Client: The target is a helix-turn-helix transcriptional regulator from Neisseriaceae: KFGEKKMQTERRLRLPDVCHMVGYGTTKIYEGMKNGTFPKGRKDGRITYWLESEIQRWILETAEAASKN

The starting nanobody, numbered sequentially, is: QVQLQESGGGLVQAGGSLRLSCTVSGRISSRYTMGWFRQAAGKGREFVAAMTGFFDNTYHTDSVKGRFTISKDSAKNTMYLQMNSLKPEDTAVYYCAHKDELGDVKKEENYDNWGQGTQVTVSS

In silico complex, binder last:
């Protein structure tokens, strides 16, 4: 009935953090952003970042898709 | 299964505008991608624009950037392609397409479901 909607702790992740978390190099991350296989980053001035929850969701959803094959 | 129906095509003078609609029936996942492709006479089908469920990301081929805008109305289960500043080179059959699996949004072979297409003709 009620969705579990609560504020989770968030972290801004920079590209090295994202590479480490997902196991990809920078080239694969940027290519995925261009072709839709990886979430686009957010901008704060010249800084590109992702929210940790965005990357965690991406990891979980890609693991789920792989298990269907 | 997912079914798609395009509408909104027609004949328009160069410089004009059209808005295409793609009505979606059936169940789609949060991993969805909805795309627009087009095929001009005698040519292959090419990517135009897409939107993904991941964080409202949108993608456009270079030749339509600034002129075409992809959007959706979730209450109506409808995706739109707003086409402004139309050129004769935009003349084609436009298709909407859907996939639930991640993959390059620009590759037509990655899409599982296709509409029947709607003709857009731009006269000079």
């Amino acid at each position: 009935k009620f969705g579990e909607k609560k504020m989770q702790t968030e972290r801004r992740l920079r590209l090295p953090d994202v590479c480490h978390m997902v196991g990809y190099g920078t080239t694969k991350i940027y290519e995925g952003m261009k072709n839709g296989t990886f979430p686009k980053g957010r901008k704060d001035g010249r800084i590109t970042y992702w929210l940790e929850s965005e990357i965690q969701r991406w990891i979980l959803e890609t693991a789920e898709a792989a298990s269907k094959n | 299964q997912v079914q798609l129906q395009e509408s909104g095509g027609g004949l328009v003078q160069a410089g004009g505008s059209l808005r295409l609609s793609c009505t979606v029936s059936g169940r789609i996942s949060s991993r969805y991608t909805m795309g627009w492709f087009r095929q001009a006479a005698g040519k292959g089908r090419e990517f135009v624009a897409a939107m993904t469920g991941f964080f409202d990301n949108t993608y456009h081929t270079d030749s339509v950037k600034g002129r075409f805008t992809i959007s959706k109305d979730s209450a109506k289960n409808t995706m739109y392609l707003q086409m402004n500043s139309l050129k004769p080179e935009d003349t084609a059959v436009y298709y909407c397409a859907h996939k639930d699996e991640l993959g390059d949004v620009k590759k037509e072979e990655n899409y599982d479901n296709w509409g029947q297409g709607t003709q857009v003709t731009v006269s000079s």

Consultant: All structures and binding effects here are computed predictions, not measurements.

Client: Binder F54 rests against target R57, W58 and E61, binder F55 against target P39 and E54, and binder D104 against target N35. How does F54N+F55E+D104S compare with the start?

Consultant: It is predicted to bind far more weakly, with no reliable pose. Losing both CDR2 rings may remove nonpolar contact, but the mutations aren't separated.

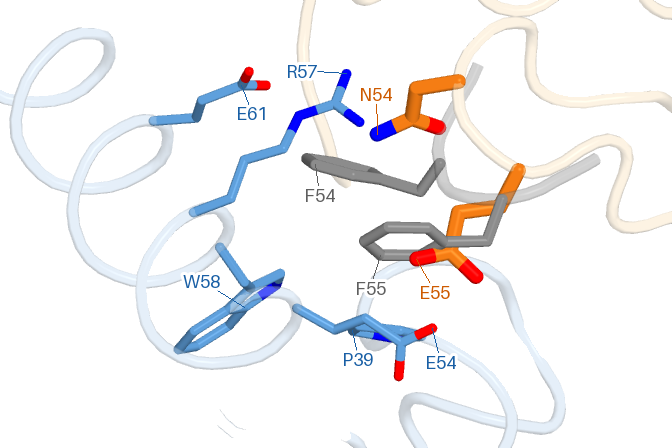
F54N and F55E, overlaid on the earlier pose near target P39, E54, R57, W58 and E61, with old side chains gray, new ones orange and target residues blue. Here and below, any dashes link polar atoms that lie close in one sampled model; some don't hold up in repeat predictions, and the text doesn't count them.

Client: In CDR1, binder R31 touches target E61, forms a salt bridge with E64 and sits near the like-charged K68. What does R31L+F54A do?

Consultant: Predicted binding is about unchanged. L31 still touches target E61, and A54's backbone hydrogen-bonds to target R57. The salt bridge and ring both seem dispensable here.

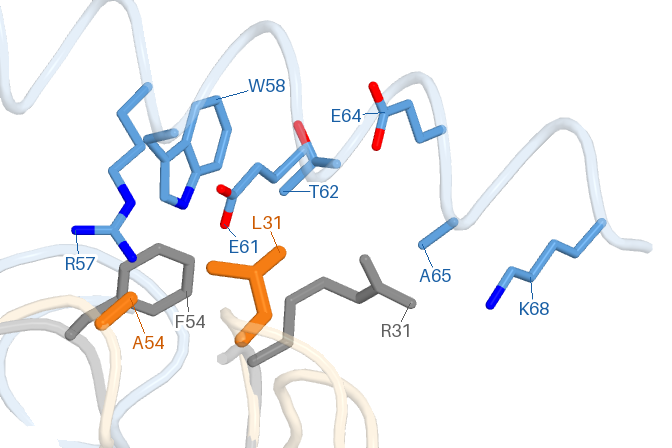
R31L and F54A near target R57, W58, E61 and E64.

Client: Binder Y59 lies against target G36 and K40. Binder V105 touches target N35 and G36, sharing a backbone hydrogen bond with N35. Would Y59N+V105Y impair recognition?

Consultant: Yes, severely in the prediction, leaving the pose uncertain. Losing the ring at 59 or crowding the loop at 105 could be responsible.

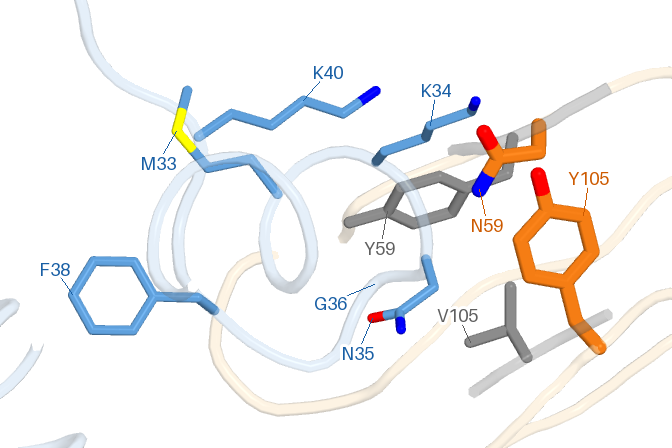
Y59N and V105Y near target N35, G36 and K40.

Client: Binder G53 grazes target R57, and binder L102 grazes target G36, T37, W58 and T62. Would I regret ordering G53Y+L102I?

Consultant: Not really; expected binding is similar. I102 settles against target T37, while Y53 finds no lasting partner, so its bulk apparently goes unused.

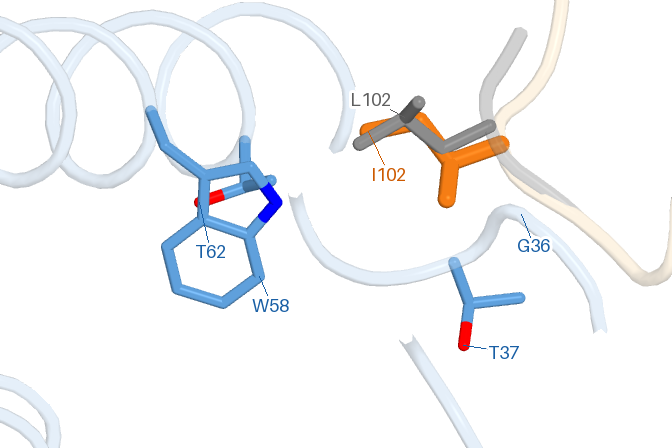
L102I near target G36, T37, W58 and T62.

Client: R31N+F54L again replaces the binder residues flanking target E61. Stronger, weaker or no change?

Consultant: Essentially no predicted change. N31 only brushes target E61, and L54 contacts target R57 and E61. Both positions appear tolerant.

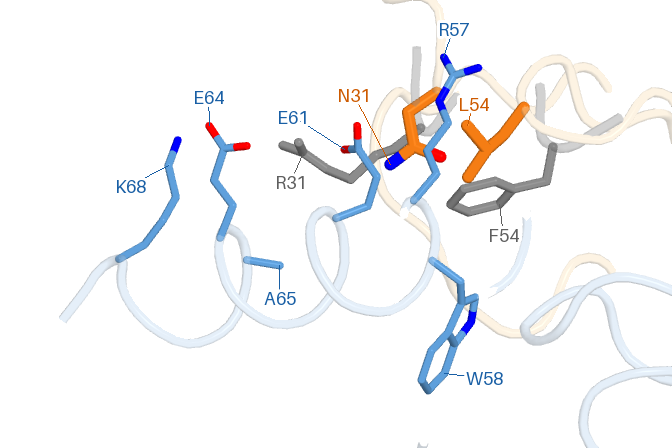
R31N and F54L near target R57, W58, E61 and E64.

Client: Binder S30 hydrogen-bonds to target E61, and binder G103 skims target N35 and T37. How would S30E+Y59Q+G103E change the interaction?

Consultant: It is predicted to weaken greatly, with no dependable pose. E30 might repel target E61, E103 might not fit, and Y59's ring is gone again.

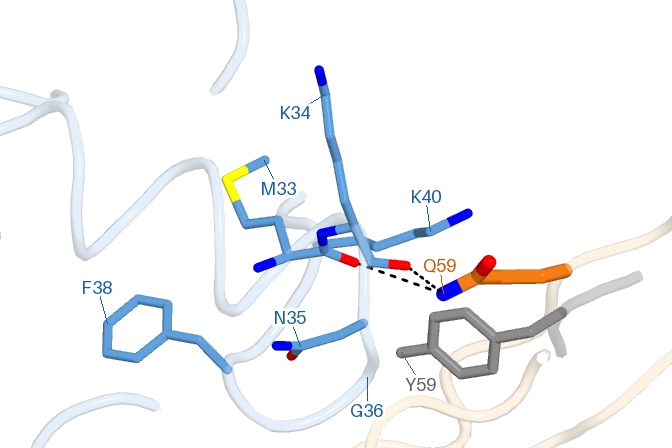
Y59Q near target K34, G36 and K40.

Client: S30N+F54H+Y59T alters binder contacts with target E61, the R57/W58 patch and G36/K40. How does it compare?

Consultant: It is predicted to bind more weakly, and its placement is unclear. Position 54 has tolerated changes, so I suspect Y59T, though S30N could contribute.

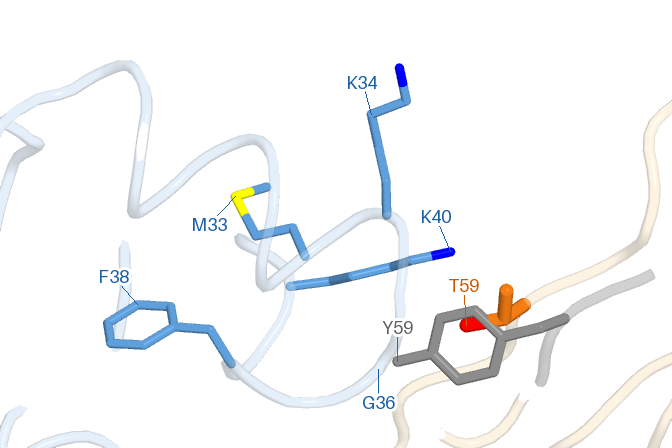
Y59T near target K34, G36 and K40.

Client: Binder T58's backbone hydrogen-bonds to target K40, and binder G53 is marginal. What follows from G53R+T58N?

Consultant: Computed binding holds steady. R53 makes no stable contact, and N58 keeps the bond, probably because it needs no particular side chain.

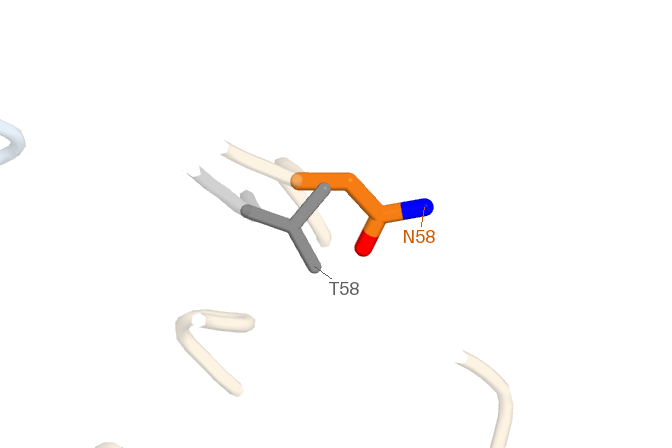
T58N, with no target residue close enough to draw.

Client: Binder N57 touches target K40 and hydrogen-bonds to its backbone, and binder Y59 also meets K40. Would N57A+Y59D hurt recognition?

Consultant: Yes, the predicted loss is large, with no trustworthy pose. Alanine lacks the amide and aspartate the ring, so a nearby lysine's charge apparently can't compensate.

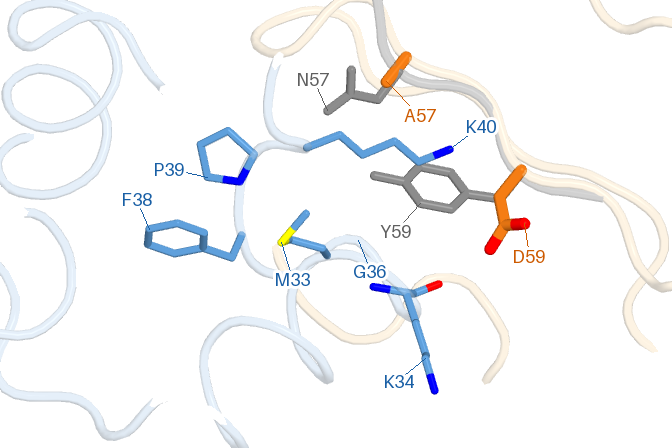
N57A and Y59D, overlaid on the earlier pose near target G36, P39 and K40.

Client: R31K keeps the binder's positive charge facing target E61 and E64. Would I regret it?

Consultant: Not really; predicted binding stays level. K31 just grazes target E61 and loses the salt bridge, again suggesting that pairing contributes little.

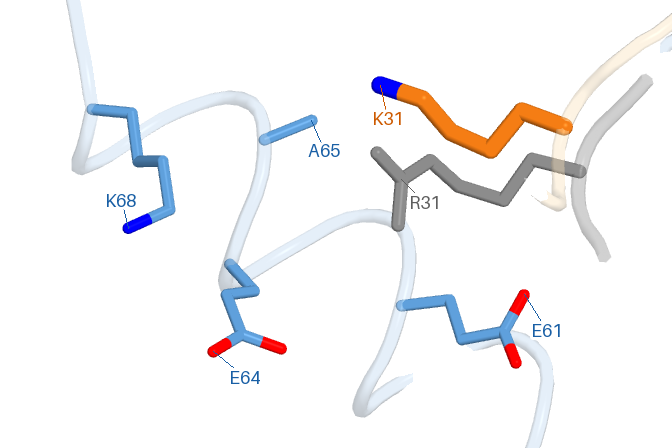
R31K near target E61, E64, A65 and K68.

Client: F54W+N57H+Y59K changes the binder's contacts with target W58 and K40, among others. Which bin?

Consultant: Weaker, by prediction, with the pose unresolved. K59 could repel target K40, or the larger residues at 54 and 57 could fit poorly.

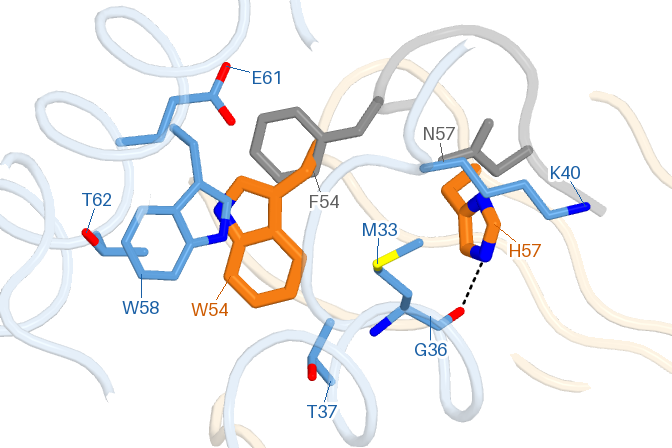
F54W and N57H near target G36, K40, W58 and E61.

Client: Binder F55 meets target P39 and E54, binder D104 meets target N35, and binder E101 has no stable partner. What would F55E+E101R+D104L do?

Consultant: It would sharply weaken predicted binding, leaving no convincing pose. Glutamate seems ill-suited beside a proline and another glutamate, but both F55E candidates also replace D104.

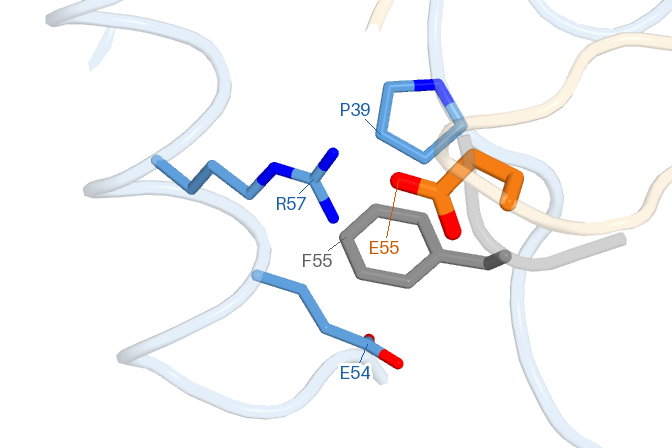
F55E, overlaid on the earlier pose near target P39, E54 and R57.

Client: Binder T52, in CDR2, only brushes target G36. How does T52N compare?

Consultant: It is predicted to bind more tightly and becomes the best design so far. N52 hydrogen-bonds to target G36's backbone, probably because its amide reaches farther than threonine's hydroxyl. Binder F55 trades target E54 for T37 and F38, and binder K106 gains a bond to target K34's backbone.

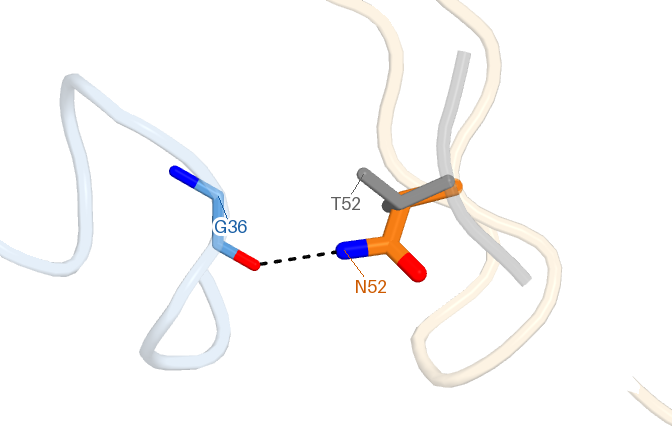
T52N beside target G36.

Client: Binder F55 now contacts target T37, F38, P39 and W58, K106 has that bond, and E108 has no steady contact. What does adding F55L+K106W+E108A do?

Consultant: Predicted binding strengthens, so all three carry forward. L55 keeps target T37, F38 and P39, suggesting a nonpolar side chain suffices. W106 keeps the bond to target K34, and A108 stays unengaged. No single mutation can take the credit.

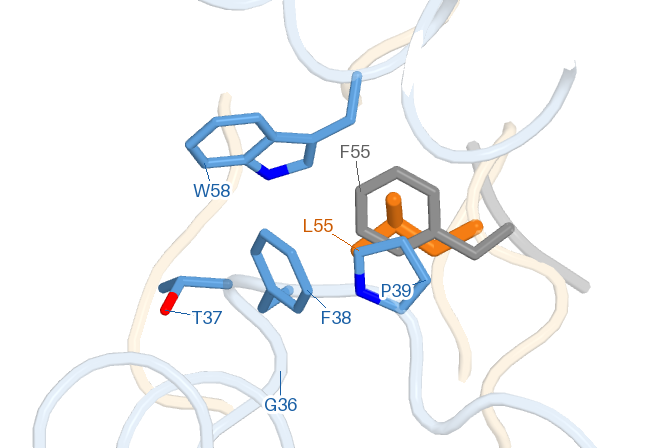
F55L near target T37, F38, P39 and W58.

Client: Binder N57 now hydrogen-bonds to the backbone of target F38 and K40 and touches P39. Binder G103 skims target N35, G36 and T37. Would N57Q+G103T impair recognition?

Consultant: Yes, it is predicted to fall far below the best design so far, without a credible pose. Glutamine may overreach those backbone partners, or threonine may crowd glycine's place.

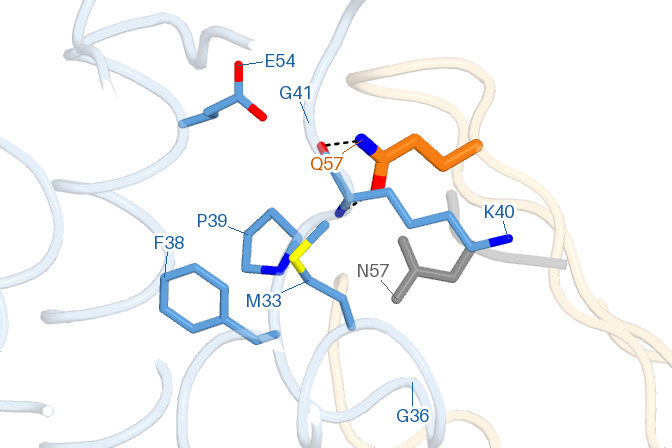
N57Q near target F38, P39 and K40.

Client: Binder I28 in CDR1 and K99 in CDR3 make no consistent target contact. Would I regret I28T+K99M?

Consultant: No, predicted binding improves, and both are kept. Neither new residue engages the target, so the contacts don't explain the gain.

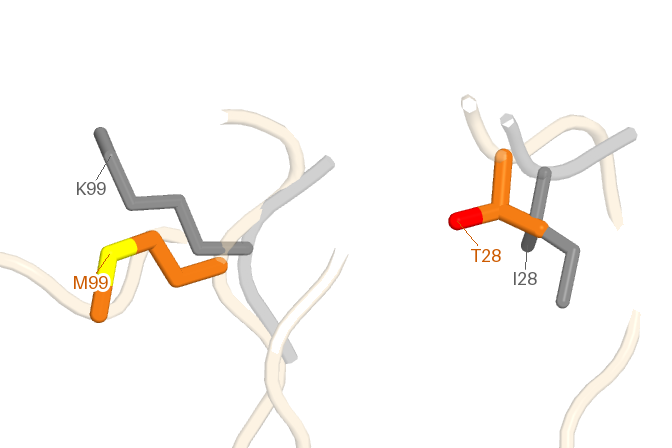
I28T and K99M, with no target residue close enough to draw.

Client: Which design is best overall?

Consultant: The one carrying I28T+T52N+F55L+K99M+K106W+E108A. It is predicted to bind far better than the start, with moderate confidence in its interface: QVQLQESGGGLVQAGGSLRLSCTVSGRTSSRYTMGWFRQAAGKGREFVAAMNGFLDNTYHTDSVKGRFTISKDSAKNTMYLQMNSLKPEDTAVYYCAHMDELGDVWKAENYDNWGQGTQVTVSS

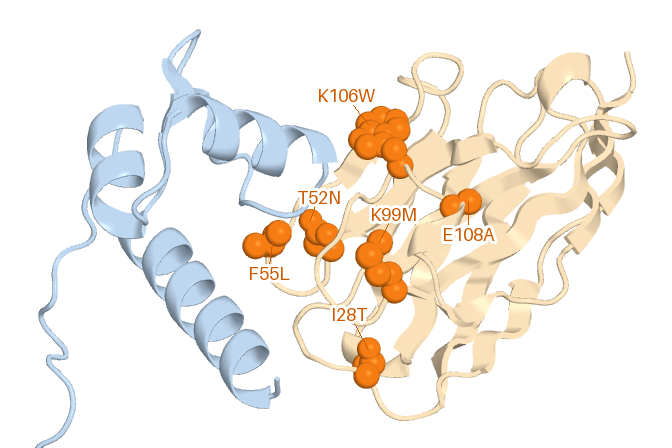
The final complex, with the target pale blue, the binder pale orange and changed side chains as orange spheres.

Client: What does this target want from a binder?

Consultant: The predictions favor hydrogen bonds to the target's backbone from M33 to K40. On the binder, that means asparagine at 52, the only gain traced to a single mutation, along with asparagine at 57 and tyrosine at 59. Binder 58, 105 and 106 add further bonds, and a nonpolar residue at 55 covers target T37 to P39.

Binder 31 and 54, facing the target's R57–K68 helix, are more forgiving, and 53 and 58 also tolerate change.

The predictions argue against acid at binder 55 and against replacing S30, N57, Y59, G103, D104 or V105. Those changes always came in combination, so individual blame is uncertain, with the most repeated warning at Y59.